Designing a minibinder against a Mucilaginibacter acetyltransferase

The target was ribosomal-protein-alanine N-acetyltransferase from Mucilaginibacter.

Target sequence: MLNLPPYNEFPELQYDNIIMRQISTTDIANIIDICVYDGKWAVTAHDAQEILNKIDKDYQDGNSIHWGIVDIGKNIIVGSCGYYRGFDNDTGEMGFILKSEFRGKGYMLTAVNLAANYGLMDIGLKKVIAITSNRNIKTKNLLSRAGFEIDRVLADEDIQYKYC

Starting binder: MTFEELLEEKAREVLEEMEPSPEFLEALGKLIDKFLDIERNPEIAMSNRELAEIFYNQAKQLAEEFKRRAEQ

In silico complex, binder last:
């Protein structure tokens, strides 16, 4: 039995120098370039607000939880990570993106570990998956370092990883 | 199918709905190049299928913009 969103309080996660928190309207100016969700990528602040509204609606419906990744002391979002395609079959699909200027600094490895652990331990998922291009060697290496394993090959050079 | 082939398939779907100008074809080519760069972007977990859908939506918006320009 899953402990699905919405929750009384949005769960903030923390490890080391990273806080994962809810993304809000006050973040919009900072996140337009990484504001991508469910087939849409923001071009304008208006687009980003519409995407946040969709994220919130899906959270309220029990189908999504999505965090902004923040470095302690910066109080700005450097990336995002979360679950966005429902939780059918006790499985959560994780998506993530990091701002280009913050890549290679360990932010995403920590965020993925926090989100995967939350999914397994707090939501009660049996499996967490992530999908990326088979050509995206750095993301594949990130997923492996985070403890994901190759699960199966998909169409269009996509590859599915799993974490149990 | 490679990601480039998938983007080309989506681009053909857009082109079937319009009479493309050379300016539009150039803009569409730049959009394809942008998305090919995204596929190789480190520290992103998003499927090629989702990227192609985003590309298709942006290409359709671009086509509508060029149609409006042509009507002026």
């Amino acid at each position: 039995m899953l402990n699905l969103p919405p929750y009384n309080e949005f769960p903030e996660l923390q490890y080391d120098n990273i806080i994962m928190r809810q993304i809000s309207t006050t973040d919009i100016a900072n996140i337009i370039d990484i504001c991508v969700y469910d087939g849409k990528w923001a071009v304008t602040a208006h687009d980003a607000q519409e995407i946040l509204n969709k994220i919130d609606k899906d959270y309220q419906d029990g189908n999504s939880i999505h965090w902004g990744i923040v470095d302690i002391g910066k109080n700005i979002i450097v990336g995002s990570c979360g679950y966005y395609r429902g939780f059918d079959n006790d499985t959560g699909e994780m998506g993530f993106i990091l701002k280009s200027e913050f890549r290679g600094k360990g932010y995403m490895l920590t965020a993925v570990n926090l989100a995967a652990n939350y999914g397994l331990m707090d939501i009660g998922l049996k499996k967490v998956i992530a999908i990326t291009s088979n050509r995206n060697i750095k993301t594949k290496n990130l997923l492996s370092r985070a403890g994901f394993e190759i699960d199966r090959v998909l169409a269009d050079e996509d590859i599915q990883y799993k974490y149990c | 199918m490679t990601f480039e082939e998938l983007l080309e398939e989506k681009a053909r779907e857009v082109l079937e709905e319009m009479e493309p100008s050379p300016e539009f074809l150039e803009a569409l080519g730049k959009l394809i190049d942008k998305f090919l760069d995204i596929e190789r972007n480190p520290e992103i977990a998003m499927s090629n299928r989702e990227l192609a859908e985003i590309f298709y939506n942006q290409a359709k918006q671009l086509a509508e913009e060029f149609k409006r320009r042509a009507e002026q």

All structures and binding changes described here were predicted by computation, not observed.

The first candidate put phenylalanine in place of binder Glu43 and aspartate in place of Ser47. Against the incumbent, the starting design, it was predicted to be a poorer binder and was discarded. The ring reached target Leu142, and the aspartate paired with target Arg85 but lay near target Glu93 and Asp158. Repulsion may have outweighed those gains.

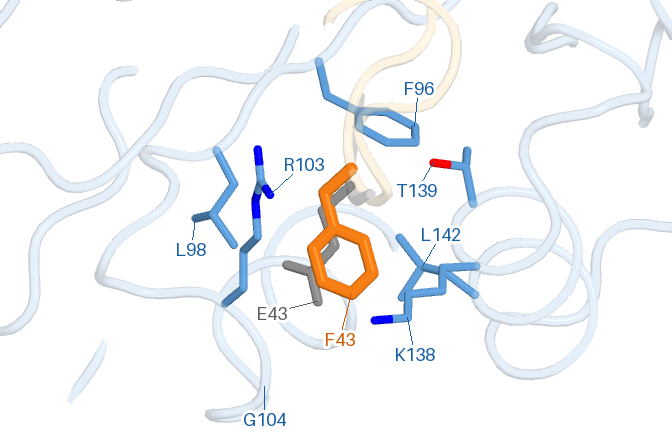
Phenylalanine (orange) in place of binder Glu43 (gray), with target residues including Leu98 and Leu142 in blue. Each close-up shows one of several predicted models, with close polar atoms joined by dashes; a bond that most other predictions lack is treated as absent in the text.

With glutamine in place of Glu39 and alanine in place of Ile54, the modelled interaction was essentially unaffected, so the incumbent stayed. Glutamine kept the hydrogen bond to target Ser133 but lost other contacts. Alanine traded packing against target Lys40 and Trp41 for a backbone bond to target Gly39.

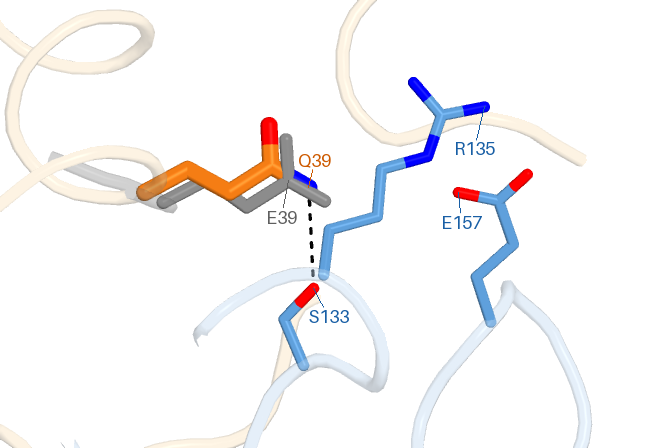
Glutamine in place of Glu39, with target Ser133, Arg135 and Glu157.

Aspartate in place of Asn48 and alanine in place of Glu50 greatly weakened predicted binding. In the binder's third helix, Asn48 had hydrogen-bonded to the backbone of target Asp156, while Glu50 had engaged target Tyr84 and Arg85. The candidate could not be placed reliably, leaving its contacts unknown.

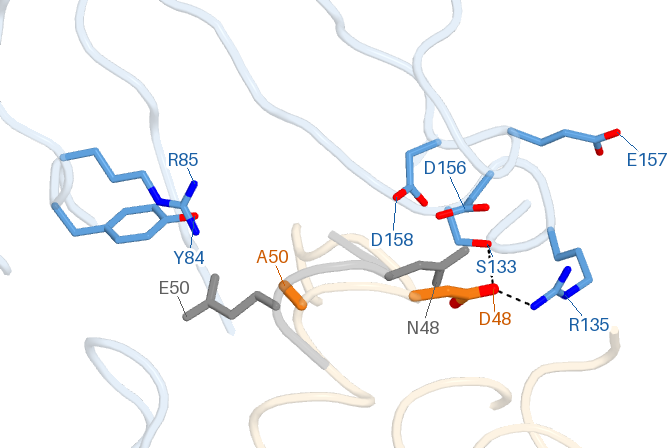
Aspartate in place of Asn48 and alanine in place of Glu50, with target Arg85 and Asp156.

Arginine in place of Asn48 and histidine in place of Arg49 were predicted to make a far poorer binder. Although the new arginine formed a salt bridge with target Glu157, histidine lost the backbone bond to target Asp158, and binder Thr2 and Leu6 lost their packing. Complementary charge apparently was not enough for this acidic patch.

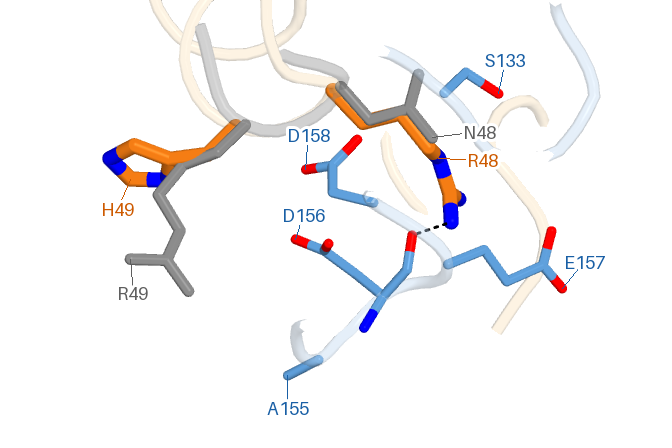
Arginine in place of Asn48 and histidine in place of Arg49, with target Glu157 and Asp158.

With glutamate in place of Asn48 and tryptophan in place of Arg49, the computed interaction suffered badly. No dependable structure emerged, though adding an acid and removing a base beside target Asp156 and Asp158 could have caused repulsion.

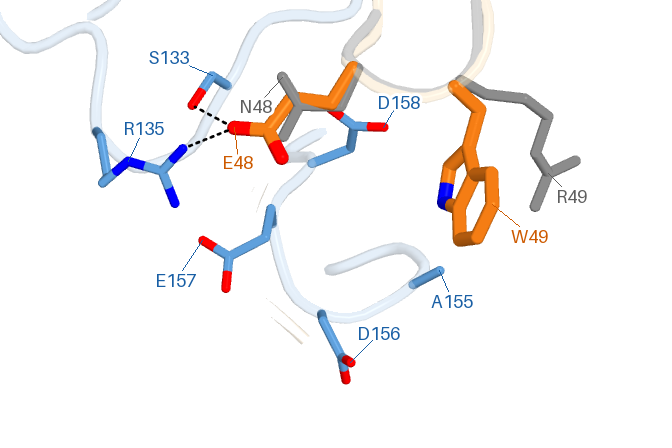
Glutamate in place of Asn48 and tryptophan in place of Arg49, with target Asp156 and Asp158.

Aspartate in place of Ala45 and asparagine in place of Glu50 weakened predicted binding. The binder shifted, its strand lost backbone pairing with target Phe96, and the salt bridge to target Arg85 became a hydrogen bond. Either change could have been responsible.

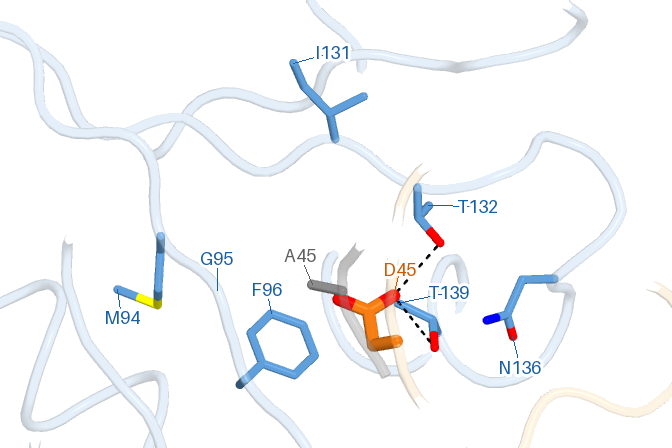
Aspartate in place of Ala45, with target Phe96 and Thr139.

Glutamate in place of Arg40 and threonine in place of Asn48 were expected to give a much poorer binder. Arg40 had only grazed the target, and glutamate found no stable partner. Threonine bonded to target Asp158 but lost the bond to target Asp156, suggesting that asparagine's reach mattered.

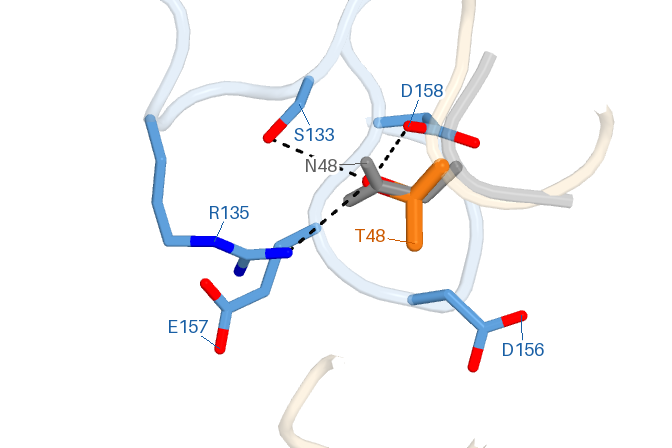
Threonine in place of Asn48, with target Asp156 and Asp158.

With tyrosine in place of Glu43 and valine in place of Ile44, the modelled interaction was about the same. Tyrosine added packing against target Lys138 and Leu142, while valine still rested on target Ile97. The binder's strand kept its backbone pairing with target Leu98, perhaps explaining the tolerance.

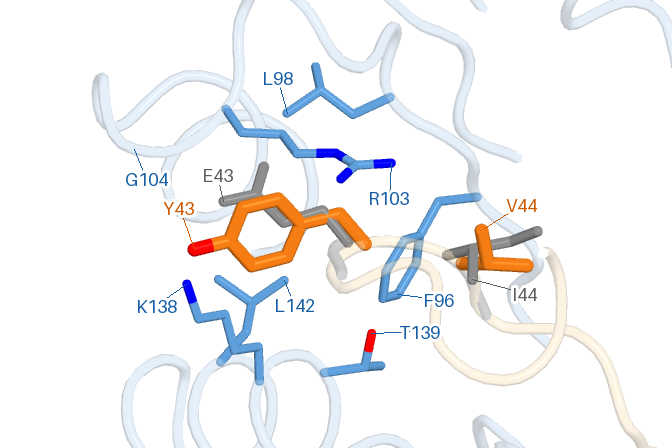
Tyrosine in place of Glu43 and valine in place of Ile44, with target Leu98, Lys138 and Leu142.

Alanine in place of Arg49 and valine in place of Ile54 left predicted binding much as it was. Binder position 49 bonded to target Asp158 through its backbone, which alanine could also do. Valine retained contact with target Gly39 and Trp41.

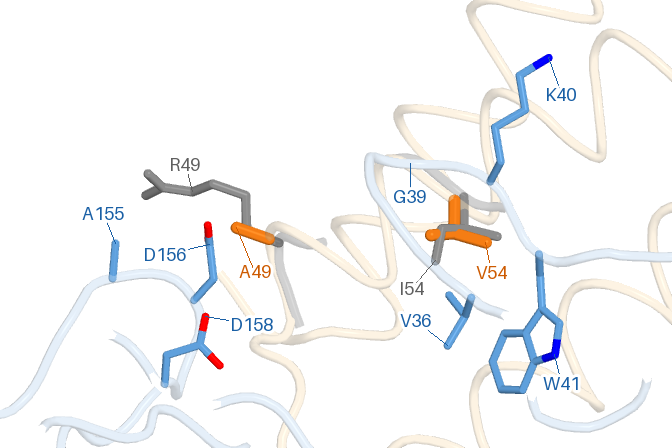
Alanine in place of Arg49 and valine in place of Ile54, with target Trp41 and Asp158.

Tyrosine in place of Glu43 and tryptophan in place of Ala45 were predicted to give a comparable binder. Tryptophan reached the target's hydrophobic Met108, Val112 and Leu143, but binder Ile44 and Met46 lost backbone bonds to target Thr139 and Ile131. The gains and losses may have cancelled.

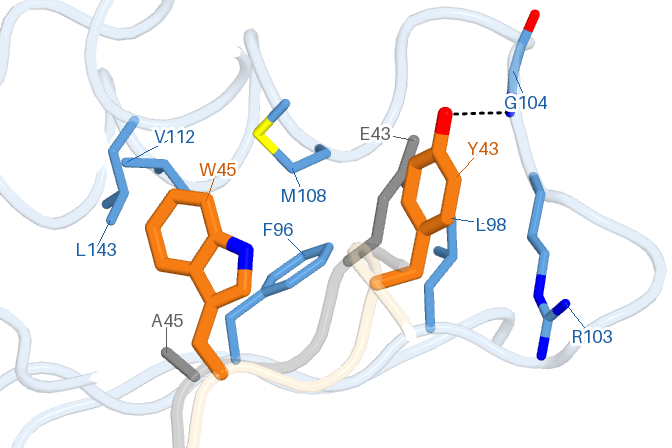
Tyrosine in place of Glu43 and tryptophan in place of Ala45, with target Met108, Val112 and Leu143.

With asparagine in place of Ala45 and tyrosine in place of Glu50, the computed interaction was largely unaffected. Unlike aspartate earlier, asparagine preserved backbone pairing with target Phe96. Tyrosine gave up the salt bridge but lay against target Tyr84 and bonded to the backbone of target Asp38 and Gly39, possibly compensating.

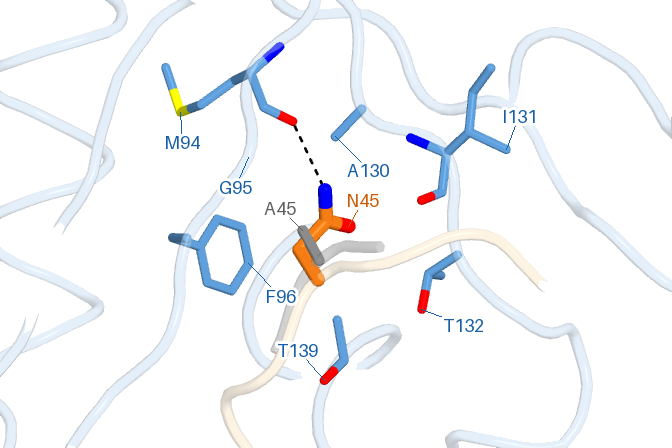
Asparagine in place of Ala45, with target Met94 and Phe96.

Valine in place of Ile44 and serine in place of Asn48 sharply weakened predicted binding. Valine kept isoleucine's contacts and had been tolerated before, making serine the likelier cause. Like threonine, it bonded to target Asp158 but missed the backbone of target Asp156.

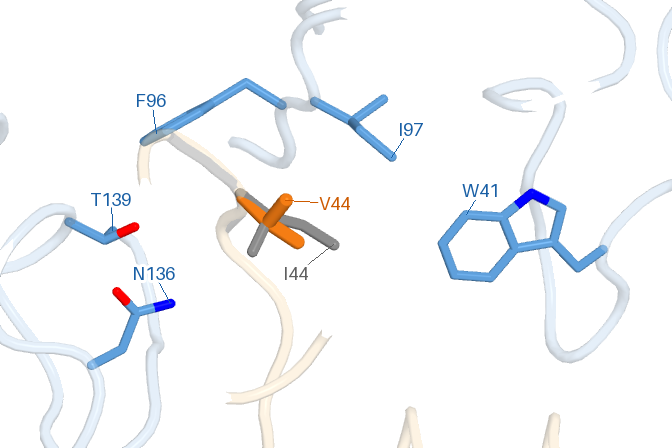
Valine in place of Ile44, with target Ile97 and Thr139.

Serine in place of Thr2 and lysine in place of Arg49 were expected to leave the binder about as good as the incumbent. Serine only brushed target Glu157, where threonine had packed, and lysine preserved both the positive charge and the backbone bond to target Asp158.

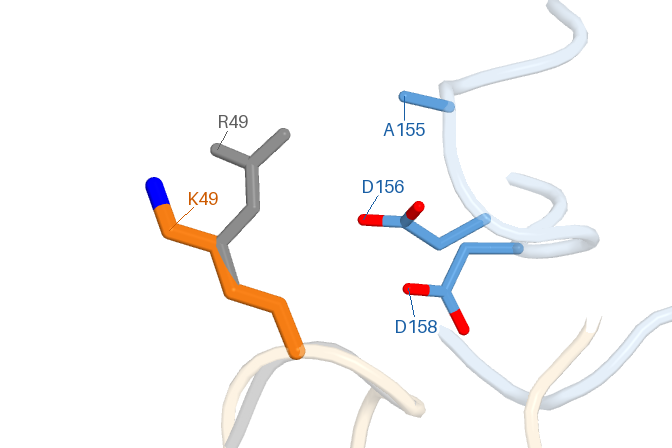
Lysine in place of Arg49, with target Asp156 and Asp158.

With glutamine in place of Glu39 and methionine in place of Ile54, the modelled interaction suffered. The same glutamine had been tolerated alongside alanine at binder position 54, which implicated methionine. Yet methionine kept isoleucine's partners and added target Val36, so the contacts did not explain the loss.

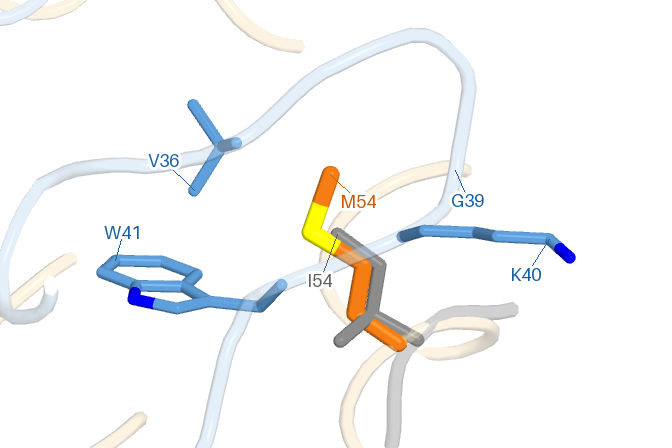
Methionine in place of Ile54, with target Val36 and Trp41.

Asparagine in place of Ile38 and glutamine in place of Met46 weakened predicted binding. The old side chains had rested against target Trp41 and Val36, respectively, and both contacts disappeared. Polar amides were probably poor substitutes on these nonpolar surfaces.

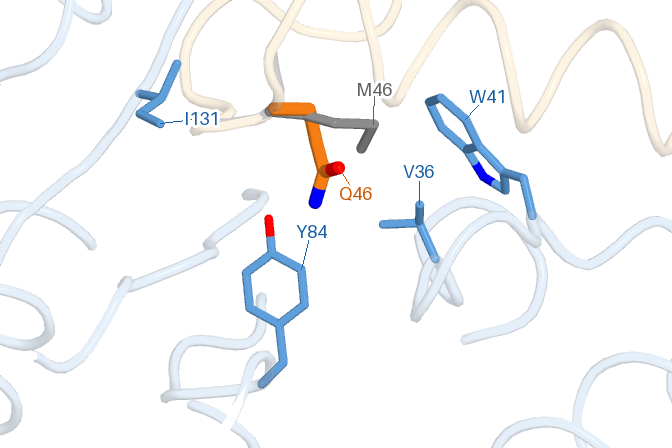
Glutamine in place of Met46, with target Val36 and Ile131.

Phenylalanine in place of Arg40 and asparagine in place of Ser47 were predicted to make a far poorer binder. The ring scarcely met target Arg135, while asparagine added contact with target Asp158. Binder Glu39, Glu43 and Asn48 lost some packing, but nothing clearly accounted for so large a drop.

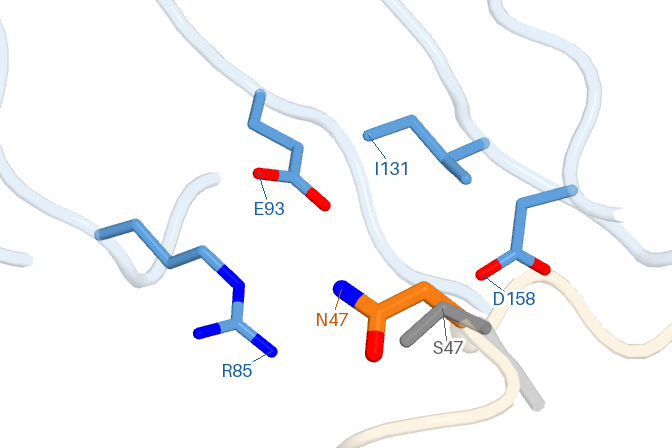
Asparagine in place of Ser47, with target Ile131 and Asp158.

With glutamate in place of Phe3 and lysine in place of Glu50, the computed interaction suffered severely. Glutamate sat near target Glu157, and lysine faced target Arg85 without the former salt bridge or hydrogen bonds. Both changes brought like charges together, so repulsion probably contributed. The starting design remained the incumbent.

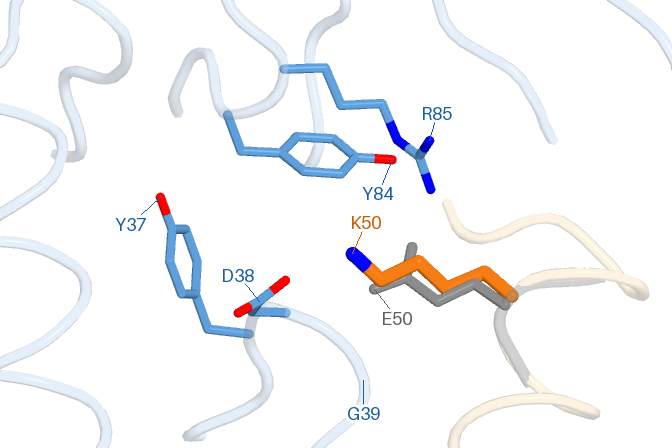
Lysine in place of Glu50, with target Tyr84 and Arg85.

Glutamate in place of Arg40 and glycine in place of Pro42 greatly strengthened predicted binding, and this candidate became the incumbent. Binder Glu40 and Glu39, in the second helix, both formed salt bridges with target Arg135. In the adjoining loop, proline's packing against target Lys138 gave way to backbone bonds with target Asn136 and Thr139, plausibly because glycine is flexible and has the amide hydrogen that proline lacks. Glu40 had found no partner in an earlier candidate, so glycine may have helped position it, but neither change was tested alone.

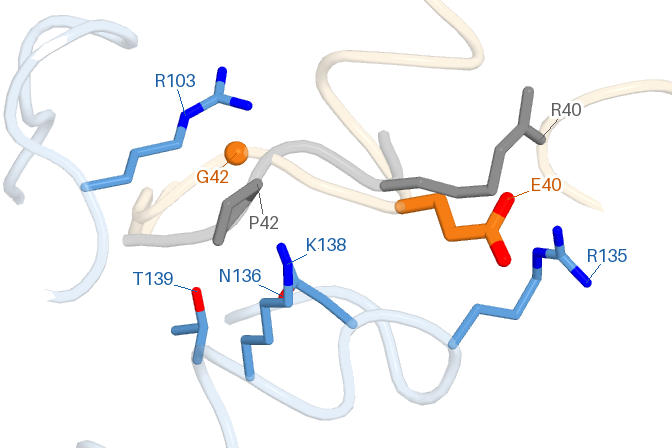
Glutamate in place of Arg40 and glycine in place of Pro42, with target Arg135, Asn136 and Thr139.

Against this incumbent, leucine in place of Glu43 and alanine in place of Ile54 were predicted to make a better binder, and both were kept. Leucine preserved strand pairing with target Leu98 and exchanged contact with target Arg103 for the target's Met108 and Leu142, natural partners for a hydrophobic side chain. Alanine again made a backbone bond to target Gly39, perhaps by letting the helix approach, and binder Phe35 met target Trp41. The separate contributions remained unresolved.

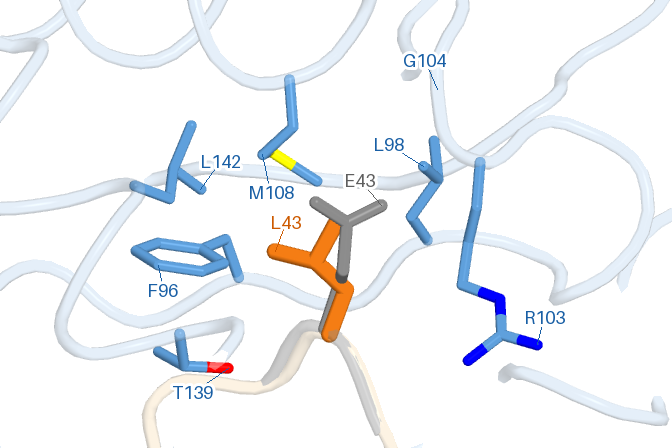
Leucine in place of Glu43, with target Leu98, Met108 and Leu142.

The best design overall therefore carried Glu40, Gly42, Leu43 and Ala54, and was predicted to bind far better than the start.

Final binder: MTFEELLEEKAREVLEEMEPSPEFLEALGKLIDKFLDIEENGLIAMSNRELAEAFYNQAKQLAEEFKRRAEQ

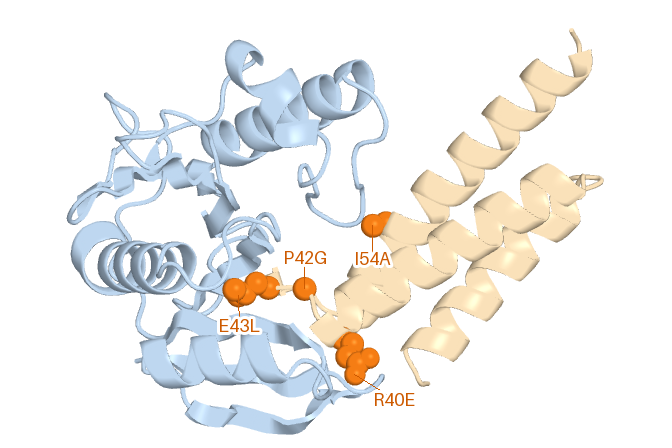
The final complex, with the target pale blue, the binder pale orange and the changed side chains as orange spheres.

The predictions favored a binder whose backbone at positions 43 to 46 paired with target Leu98, Phe96 and Ile131, with nonpolar side chains at binder positions 38, 44 and 46. They favored acidic Glu40 near target Arg135 together with flexible Gly42, and hydrophobic Leu43 together with small Ala54. Binder Asn48 appeared especially worth keeping, since every candidate replacing it fared far worse, although each carried another change. Binder position 50 suited glutamate or tyrosine, both able to engage target Gly39 and Tyr84.

The predictions argued against methionine at binder position 54 and, less directly, against aspartate or asparagine at 47, like charges beside target Arg85, and bulk gained at the expense of backbone hydrogen bonds.